Reading a minibinder's interface with ribosomal protein uL18

An arginine stands on a strand of the target, large ribosomal subunit protein uL18, offering a charged tip for hydrogen bonds and a long stem for packing. The site around it includes tyrosines, small nonpolar residues and a basic stretch of helix and loop.

Target sequence: MISKPDKNKKRQRRHARVRSKISGTAECPRLNVYRSNKNIYAQVIDDVAGVTLVSASTLDSEISGGSKTELASQVGALVAKRAVEKKIENVVFDRGGYIYHGRVQALAEAARENGLKF

The starting binder, a helical minibinder of 92 residues: DDYFSREFSKLLDKIVERLKKKKSGLSKAIYEYAMEIGRFFAYRELTEKTAQYTQANIAYTVLKSHGYKFDEFKFRKKIMEGLEEKKKELEQ

Structure prediction before any mutation:
Amino acid sequence: MISKPDKNKKRQRRHARVRSKISGTAECPRLNVYRSNKNIYAQVIDDVAGVTLVSASTLDSEISGGSKTELASQVGALVAKRAVEKKIENVVFDRGGYIYHGRVQALAEAARENGLKF
Amino acid sequence: DDYFSREFSKLLDKIVERLKKKKSGLSKAIYEYAMEIGRFFAYRELTEKTAQYTQANIAYTVLKSHGYKFDEFKFRKKIMEGLEEKKKELEQ
């Protein structure tokens, strides 16, 4: 349905609006995921202040080797470690419009295993 | 799978490749590319404020992850300026 090219932009705007109802605060920030062709990125956002509190990606030197799913798991672990170092444990997960499986799921599960609660 | 996300990813990849080729003027280029991102938001009819901020934060994170140094607030402001400028152009 939403696979149609540019004519689905109006429907995508509605879907994006529904998804963007997920909002983070300083005490419970939003864990957001973004996938590019070559990389996966995670960010923890205080939506009230409008700032990114921590982030991690497959471009971090701490992350190397493995399948795309294994790399996503490492990104989840790293962003969680960085969040915990800043005393952030409770987050709301925003899958960024992606289906919860594969790389997105691996990232989220690793984040949970490394101290984030959601 | 999301058409906006695929097109946005292509734009961000292109911006990163342009920045990798630049020898000087990186800060100026980053803010000019922020304007281009904003025009992309307008062209793709990204109208919800929270969605605009989410996508702007994604762009910030992508460029920061590639090692570039710049101001997050100014970057977001430039995105919003490009968006408003292009939105007015499209409405004429």

All structures and outcomes here are computed, with no affinity measurements behind them. Each mutant is compared with its parent, the best design so far. Residues belong to the binder unless marked as the target's.

Should we expect D to H at position 2, Y to Q at 3, T to N at 50 and Y to S at 60 to leave binding intact, or change it?

Prediction: Change it, for the worse. In the parent, Y3 rests against target Q12, while T50 and Y60 graze target S20 and T52 respectively. The mutant cannot be placed reliably. Losing two aromatic rings may cost packing, but no substitution is tested alone. The starting design remains the parent.

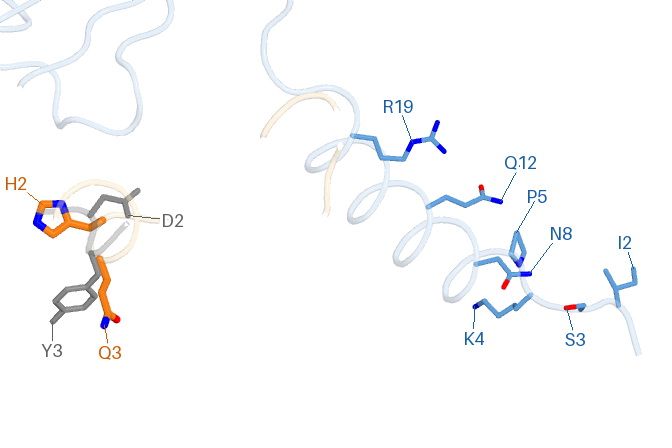
Y to Q at position 3 and D to H at 2 near target N8 and Q12, with old side chains gray, new ones orange and target residues blue. In every panel, a dashed line is a polar contact in that particular model; the text follows the consensus of the predictions, so the two can differ.

What do E to G at position 45, L to F at 46, T to E at 50 and R to K at 76 do to affinity?

Prediction: They raise it. Loop position 45 gives up its salt bridge with target R13, while F46 gains packing against target R17. E50 stays peripheral, and K76 keeps the hydrogen bond to the backbone of target G50. The binder shifts, settling Y60 against target T52 and E72 against target V51. The added packing may outweigh the lost bridge. All four substitutions carry forward.

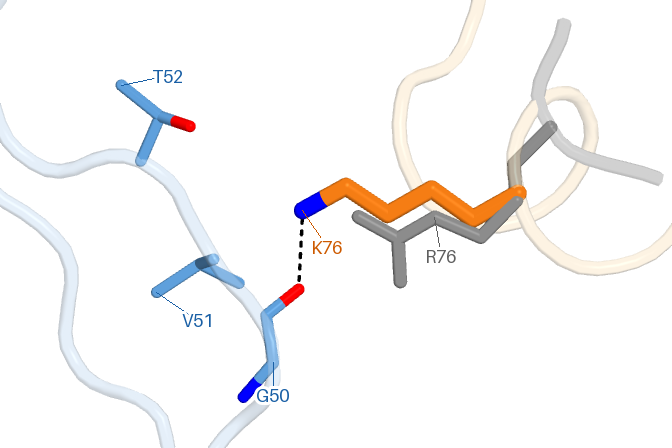
R to K at position 76, beside target G50, V51 and T52.

Should N to Y at position 57 be considered a downgrade from the parent?

Prediction: Yes, a downgrade. N57, on helix 3, lies against target I45. Tyrosine keeps that contact and also reaches target G50 and V51, but the binder moves. The ring probably needs more room than this spot offers, so touching more of the target need not mean fitting it better.

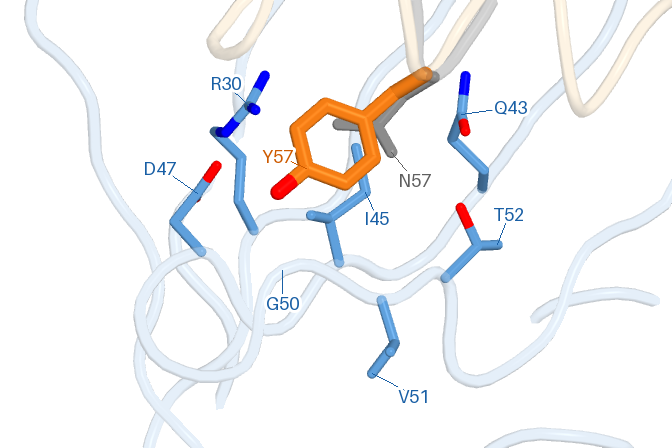
N to Y at position 57, with target I45, G50 and V51.

Which label suits R to M at position 44 with Q to P at 55: beneficial, detrimental or neutral?

Prediction: Beneficial. Neither position, on helices 2 and 3 respectively, holds a steady contact before or after, so the effect appears indirect. As the binder resettles, Y53 meets target R30 and hydrogen-bonds to the backbone of target I22, and T54 bonds to target R30. E72 loses a hydrogen bond to target T52. Both substitutions enter the parent.

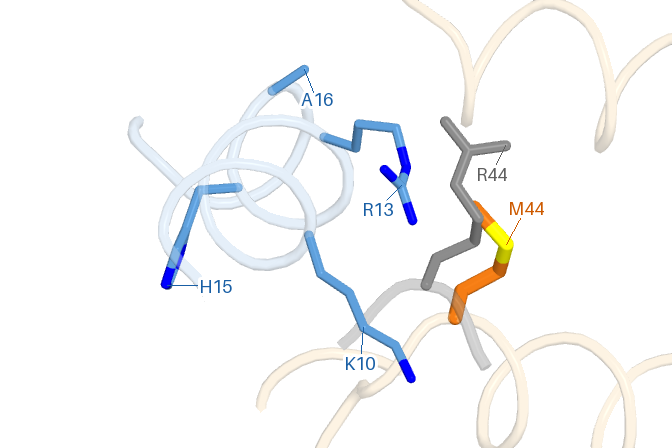
R to M at position 44, with target K10, R13, H15 and A16.

Assume Y to F at position 3, E to D at 50, Y to I at 53 and E to D at 72 are introduced. Is binding predicted to drop?

Prediction: Yes, steeply. Y53, on helix 3, nestles among target V18, S20, I22, R30 and D47, whereas isoleucine only skims the last two. On helix 4, the shorter D72 loses target V51 and T52. F3 gains target Q12 and D1 forms a salt bridge with target R35 as the binder shifts. Lost reach at positions 53 and 72 is a plausible cause.

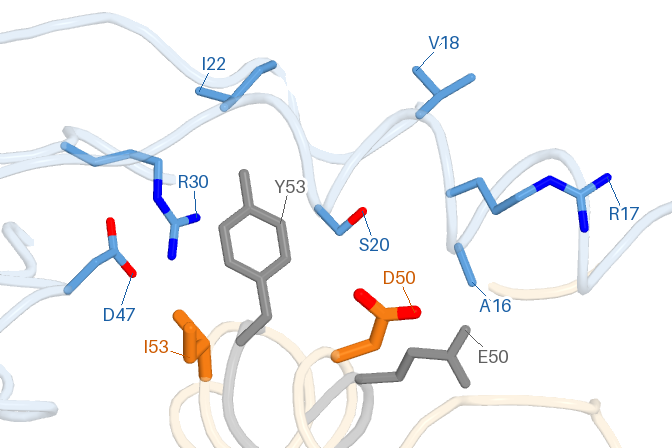
Y to I at position 53 and E to D at 50, with target I22, R30 and D47.

Should we expect V to M at position 62 to preserve binding, or alter it?

Prediction: Alter it, much for the worse. V62, on helix 3, sits against both target Y34 and Y41. Methionine retains only the latter and the binder moves, although S9 gains a hydrogen bond to target Y34. These rings seem to suit a compact, branched side chain better than a long, flexible one.

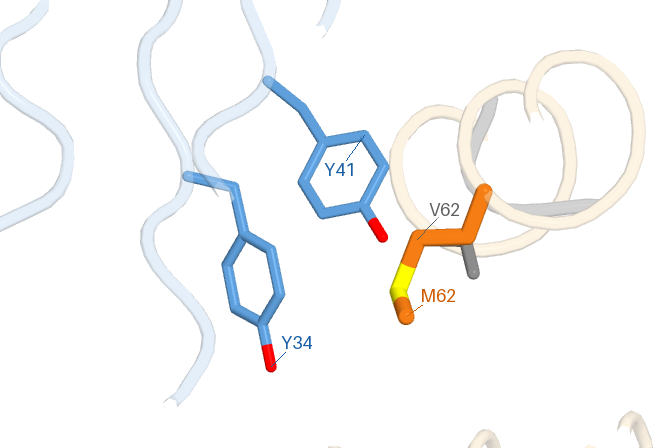
V to M at position 62, beside target Y34 and Y41.

What happens to affinity with G to E at position 45, Y to R at 53, S to M at 65 and E to Q at 72?

Prediction: It falls. E45 forms salt bridges with target K4, K9 and R13, and M65 extends its packing from target Y41 to target A56 and S57. R53 pairs with target D47, but sheds most of the tyrosine's packing and brings positive charge close to target R30. Q72 keeps only glancing contacts, and in the shifted complex T61 leaves target Y41. The new salt bridges apparently cannot repay these losses.

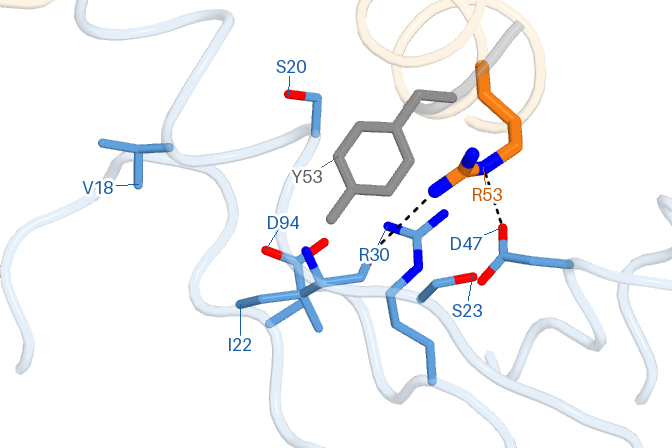
Y to R at position 53, with target I22, R30 and D47.

Is T to W at position 54 a step down from the parent?

Prediction: Yes, a large one. T54, on helix 3, hydrogen-bonds to target R30. Tryptophan gives up that bond and leans on target R19 instead, while E72 gains a bond to target T52. A small hydroxyl can accept a hydrogen bond from arginine, a job for which the bulky indole seems poorly suited.

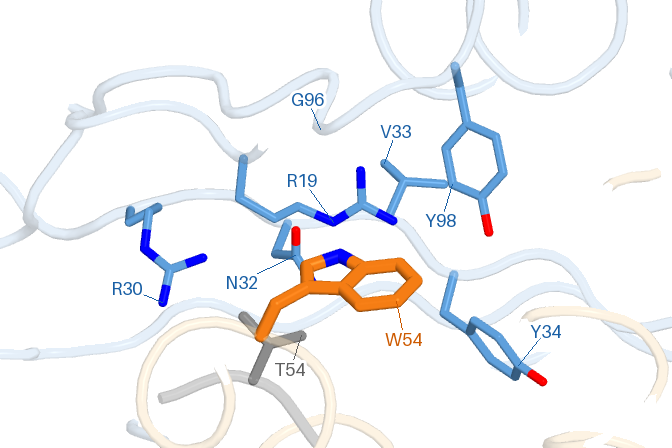
T to W at position 54, with target R19 and R30.

Is Y to L at position 60 with V to Y at 62 beneficial, detrimental or neutral?

Prediction: Strongly detrimental. The parent's Y60 lies on target T52, and its V62 on target Y34 and Y41. No dependable arrangement emerges for the mutant. Crowding at position 62 would agree with the methionine result, though removing the ring at 60 may also matter.

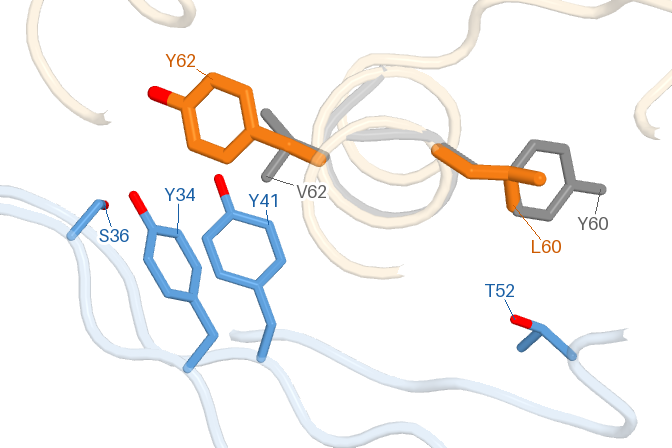
V to Y at position 62 and Y to L at 60, overlaid on the parent's pose, with target Y34, Y41 and T52.

Suppose we introduce T to N at position 61 and V to I at 62. Is binding expected to drop?

Prediction: Yes, sharply. T61, on helix 3, packs against target Y41 and Q43 and hydrogen-bonds to the latter, a role suited to threonine's methyl and hydroxyl. Asparagine lacks the methyl, and isoleucine adds bulk where V62 meets the target's tyrosines. This patch may demand a close fit, but the mutant's placement is too uncertain to show what fails.

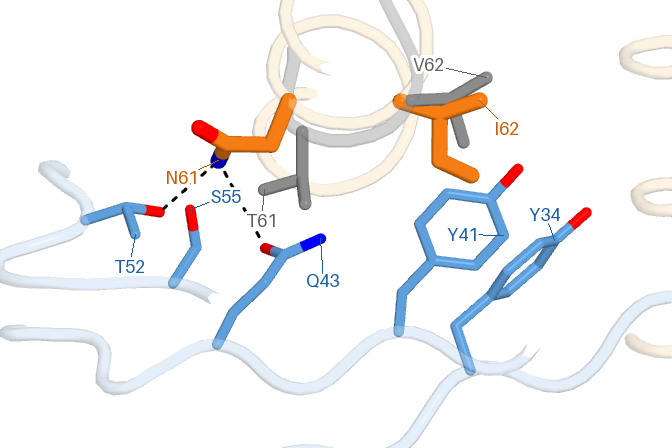
T to N at position 61 and V to I at 62, with target Y34, Y41 and Q43.

Would Y to F at position 3, N to R at 57, I to A at 58 and K to R at 64 leave binding intact, or change it?

Prediction: Change it, greatly for the worse. In the parent, N57 touches target I45 and hydrogen-bonds to target Q43 and T52, while I58 covers target Y34. Y3 and K64 make little or no contact. The mutant has no trustworthy bound model. A long arginine at 57 and lost nonpolar surface at 58 are the likelier causes.

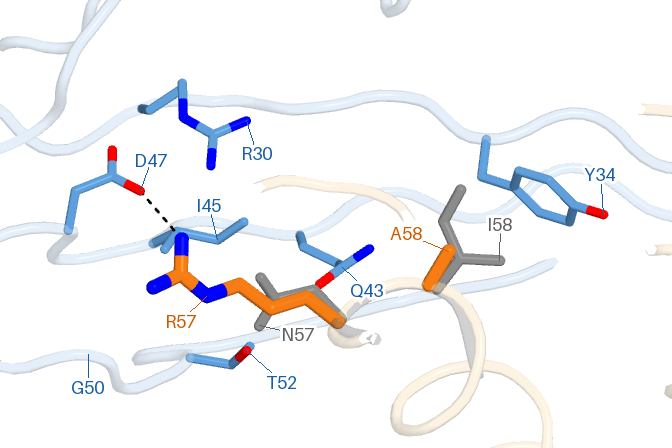
N to R at position 57 and I to A at 58, with target Y34, Q43, I45 and T52.

What do Y to S at position 3 and E to D at 72 do to affinity?

Prediction: They lower it severely. Y3, on helix 1, has no steady partner in this parent, whereas E72 lies against target V51 and bonds to the backbone of target T52. Aspartate keeps the charge but may be too short. With the mutant's position unresolved, a contribution from S3 cannot be excluded.

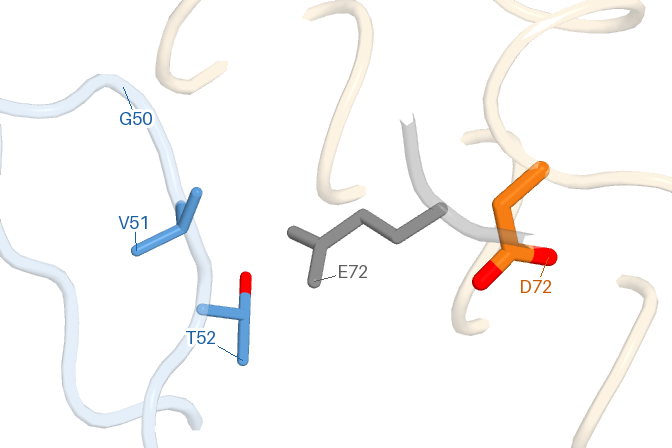
E to D at position 72, beside target G50, V51 and T52.

Does the mutant with D to E at position 2, G to S at 45, Y to T at 53 and V to I at 62 count as a downgrade?

Prediction: Yes, a major one. E2 stays free, S45 brushes target Q12, and I62 still meets target Y34 and Y41. T53, however, trades the tyrosine's network for a faint touch on target R30. The binder shifts, bringing F8 and S9 to target Y34 while N57 and T61 lose their bonds to target Q43. The missing ring is the leading suspect, though it is not isolated.

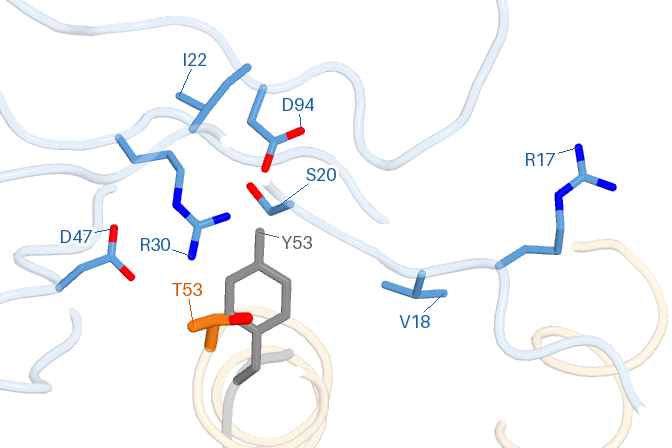
Y to T at position 53, with target V18, I22, R30 and D47.

How should K to I at position 64 be labelled: beneficial, detrimental or neutral?

Prediction: Neutral. Either side chain only grazes target S55 from helix 3, which suggests that little depends on it. F73 picks up contact with target V51 without a clear benefit, and the parent keeps K64.

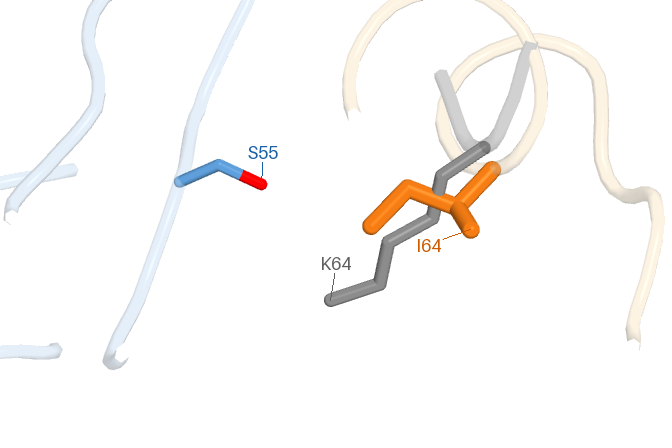
K to I at position 64, beside target S55.

Assume E to S at position 72 is introduced. Is binding predicted to drop?

Prediction: Yes, it drops. Serine loses both the packing against target V51 and the bond to the backbone of target T52. F73 moves onto target V51, but the backbone of N57 loses its bond to target Q43. This single substitution supports the inference that glutamate's reach matters, and the earlier glutamine hints that its carboxylate does too.

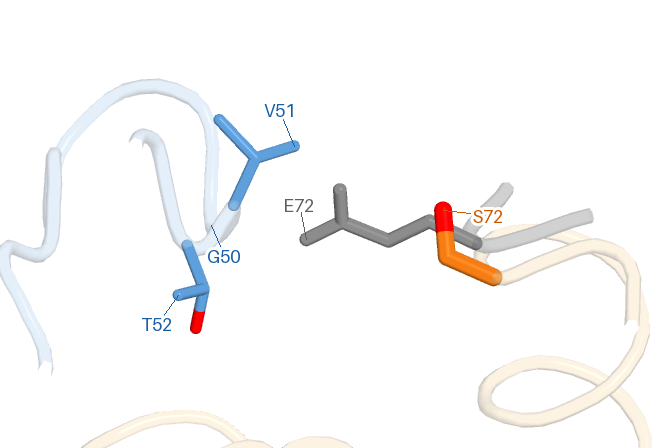
E to S at position 72, with target G50, V51 and T52.

Should we expect D to E at position 13, F to L at 46, Q to N at 52 and S to T at 65 to leave binding intact, or change it?

Prediction: Change it, for the worse. E13 skims target N37, N52 stays clear, and L46 gains packing against target H15 and V18. Position 65, on helix 3, exchanges target Y41 for target S57. Threonine's branch may fit poorly there, but the contacts do not single out a cause.

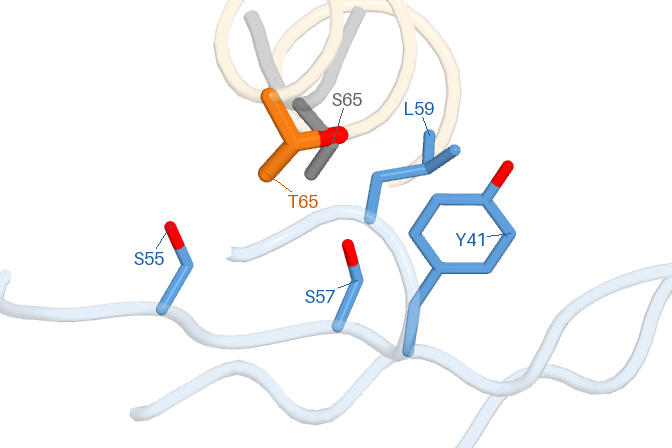
S to T at position 65, with target Y41, S57 and L59.

What does F to L at position 46 do to affinity on its own?

Prediction: It raises it. This loop residue goes from brushing target V18 to brushing target R14, which does not explain the gain. The result does suggest that the previous mutant suffers from its other substitutions, alone or in combination. Leucine, the starting residue, is kept.

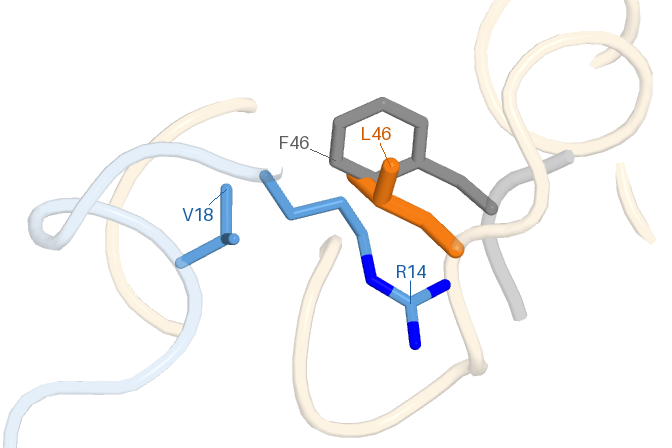
F to L at position 46, with target R14 and V18.

This last mutant is the best design overall: DDYFSREFSKLLDKIVERLKKKKSGLSKAIYEYAMEIGRFFAYMGLTEKEAQYTPANIAYTVLKSHGYKFDEFKFKKKIMEGLEEKKKELEQ

It differs from the start by R to M at position 44, E to G at 45, T to E at 50, Q to P at 55 and R to K at 76. It is predicted to bind far better than the start, and its interface is modelled with confidence.

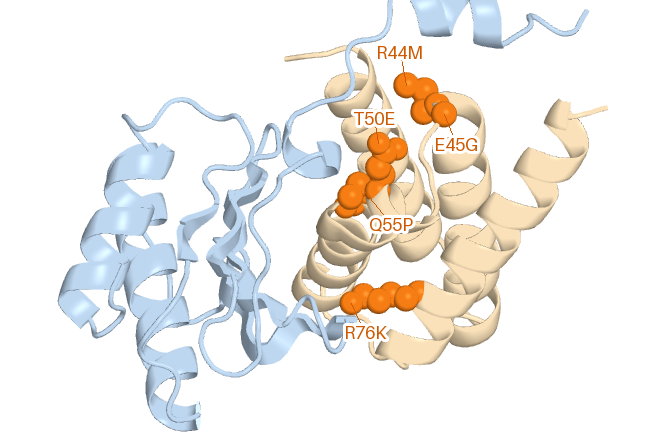
The whole final complex, with the target pale blue, the binder pale orange and side chains that differ from the start as orange spheres.

The predictions favor an interface carried by helix 3. Around target R30, they favor tyrosine at position 53, combining broad packing with hydrogen bonds to target S20 and I22, and a small hydroxyl-bearing threonine at 54. Along the target's strands, they favor a compact polar N57, with I58, T61, V62 and a small S65 fitted against target Y34, Y41 and Q43. On helix 4, glutamate at 72 reaches the backbone of target T52. Single substitutions support the choices at 54, 57, 62 and 72, while the other preferences rest on combined ones.

Nearby, the predictions favor leucine at 46 and the pair M44 and P55, and they tolerate isoleucine at 64. They argue against extra bulk at 54, 57 or 62, against removing the ring at 53 or shortening 72, and against gaining salt bridges at the expense of this close fit.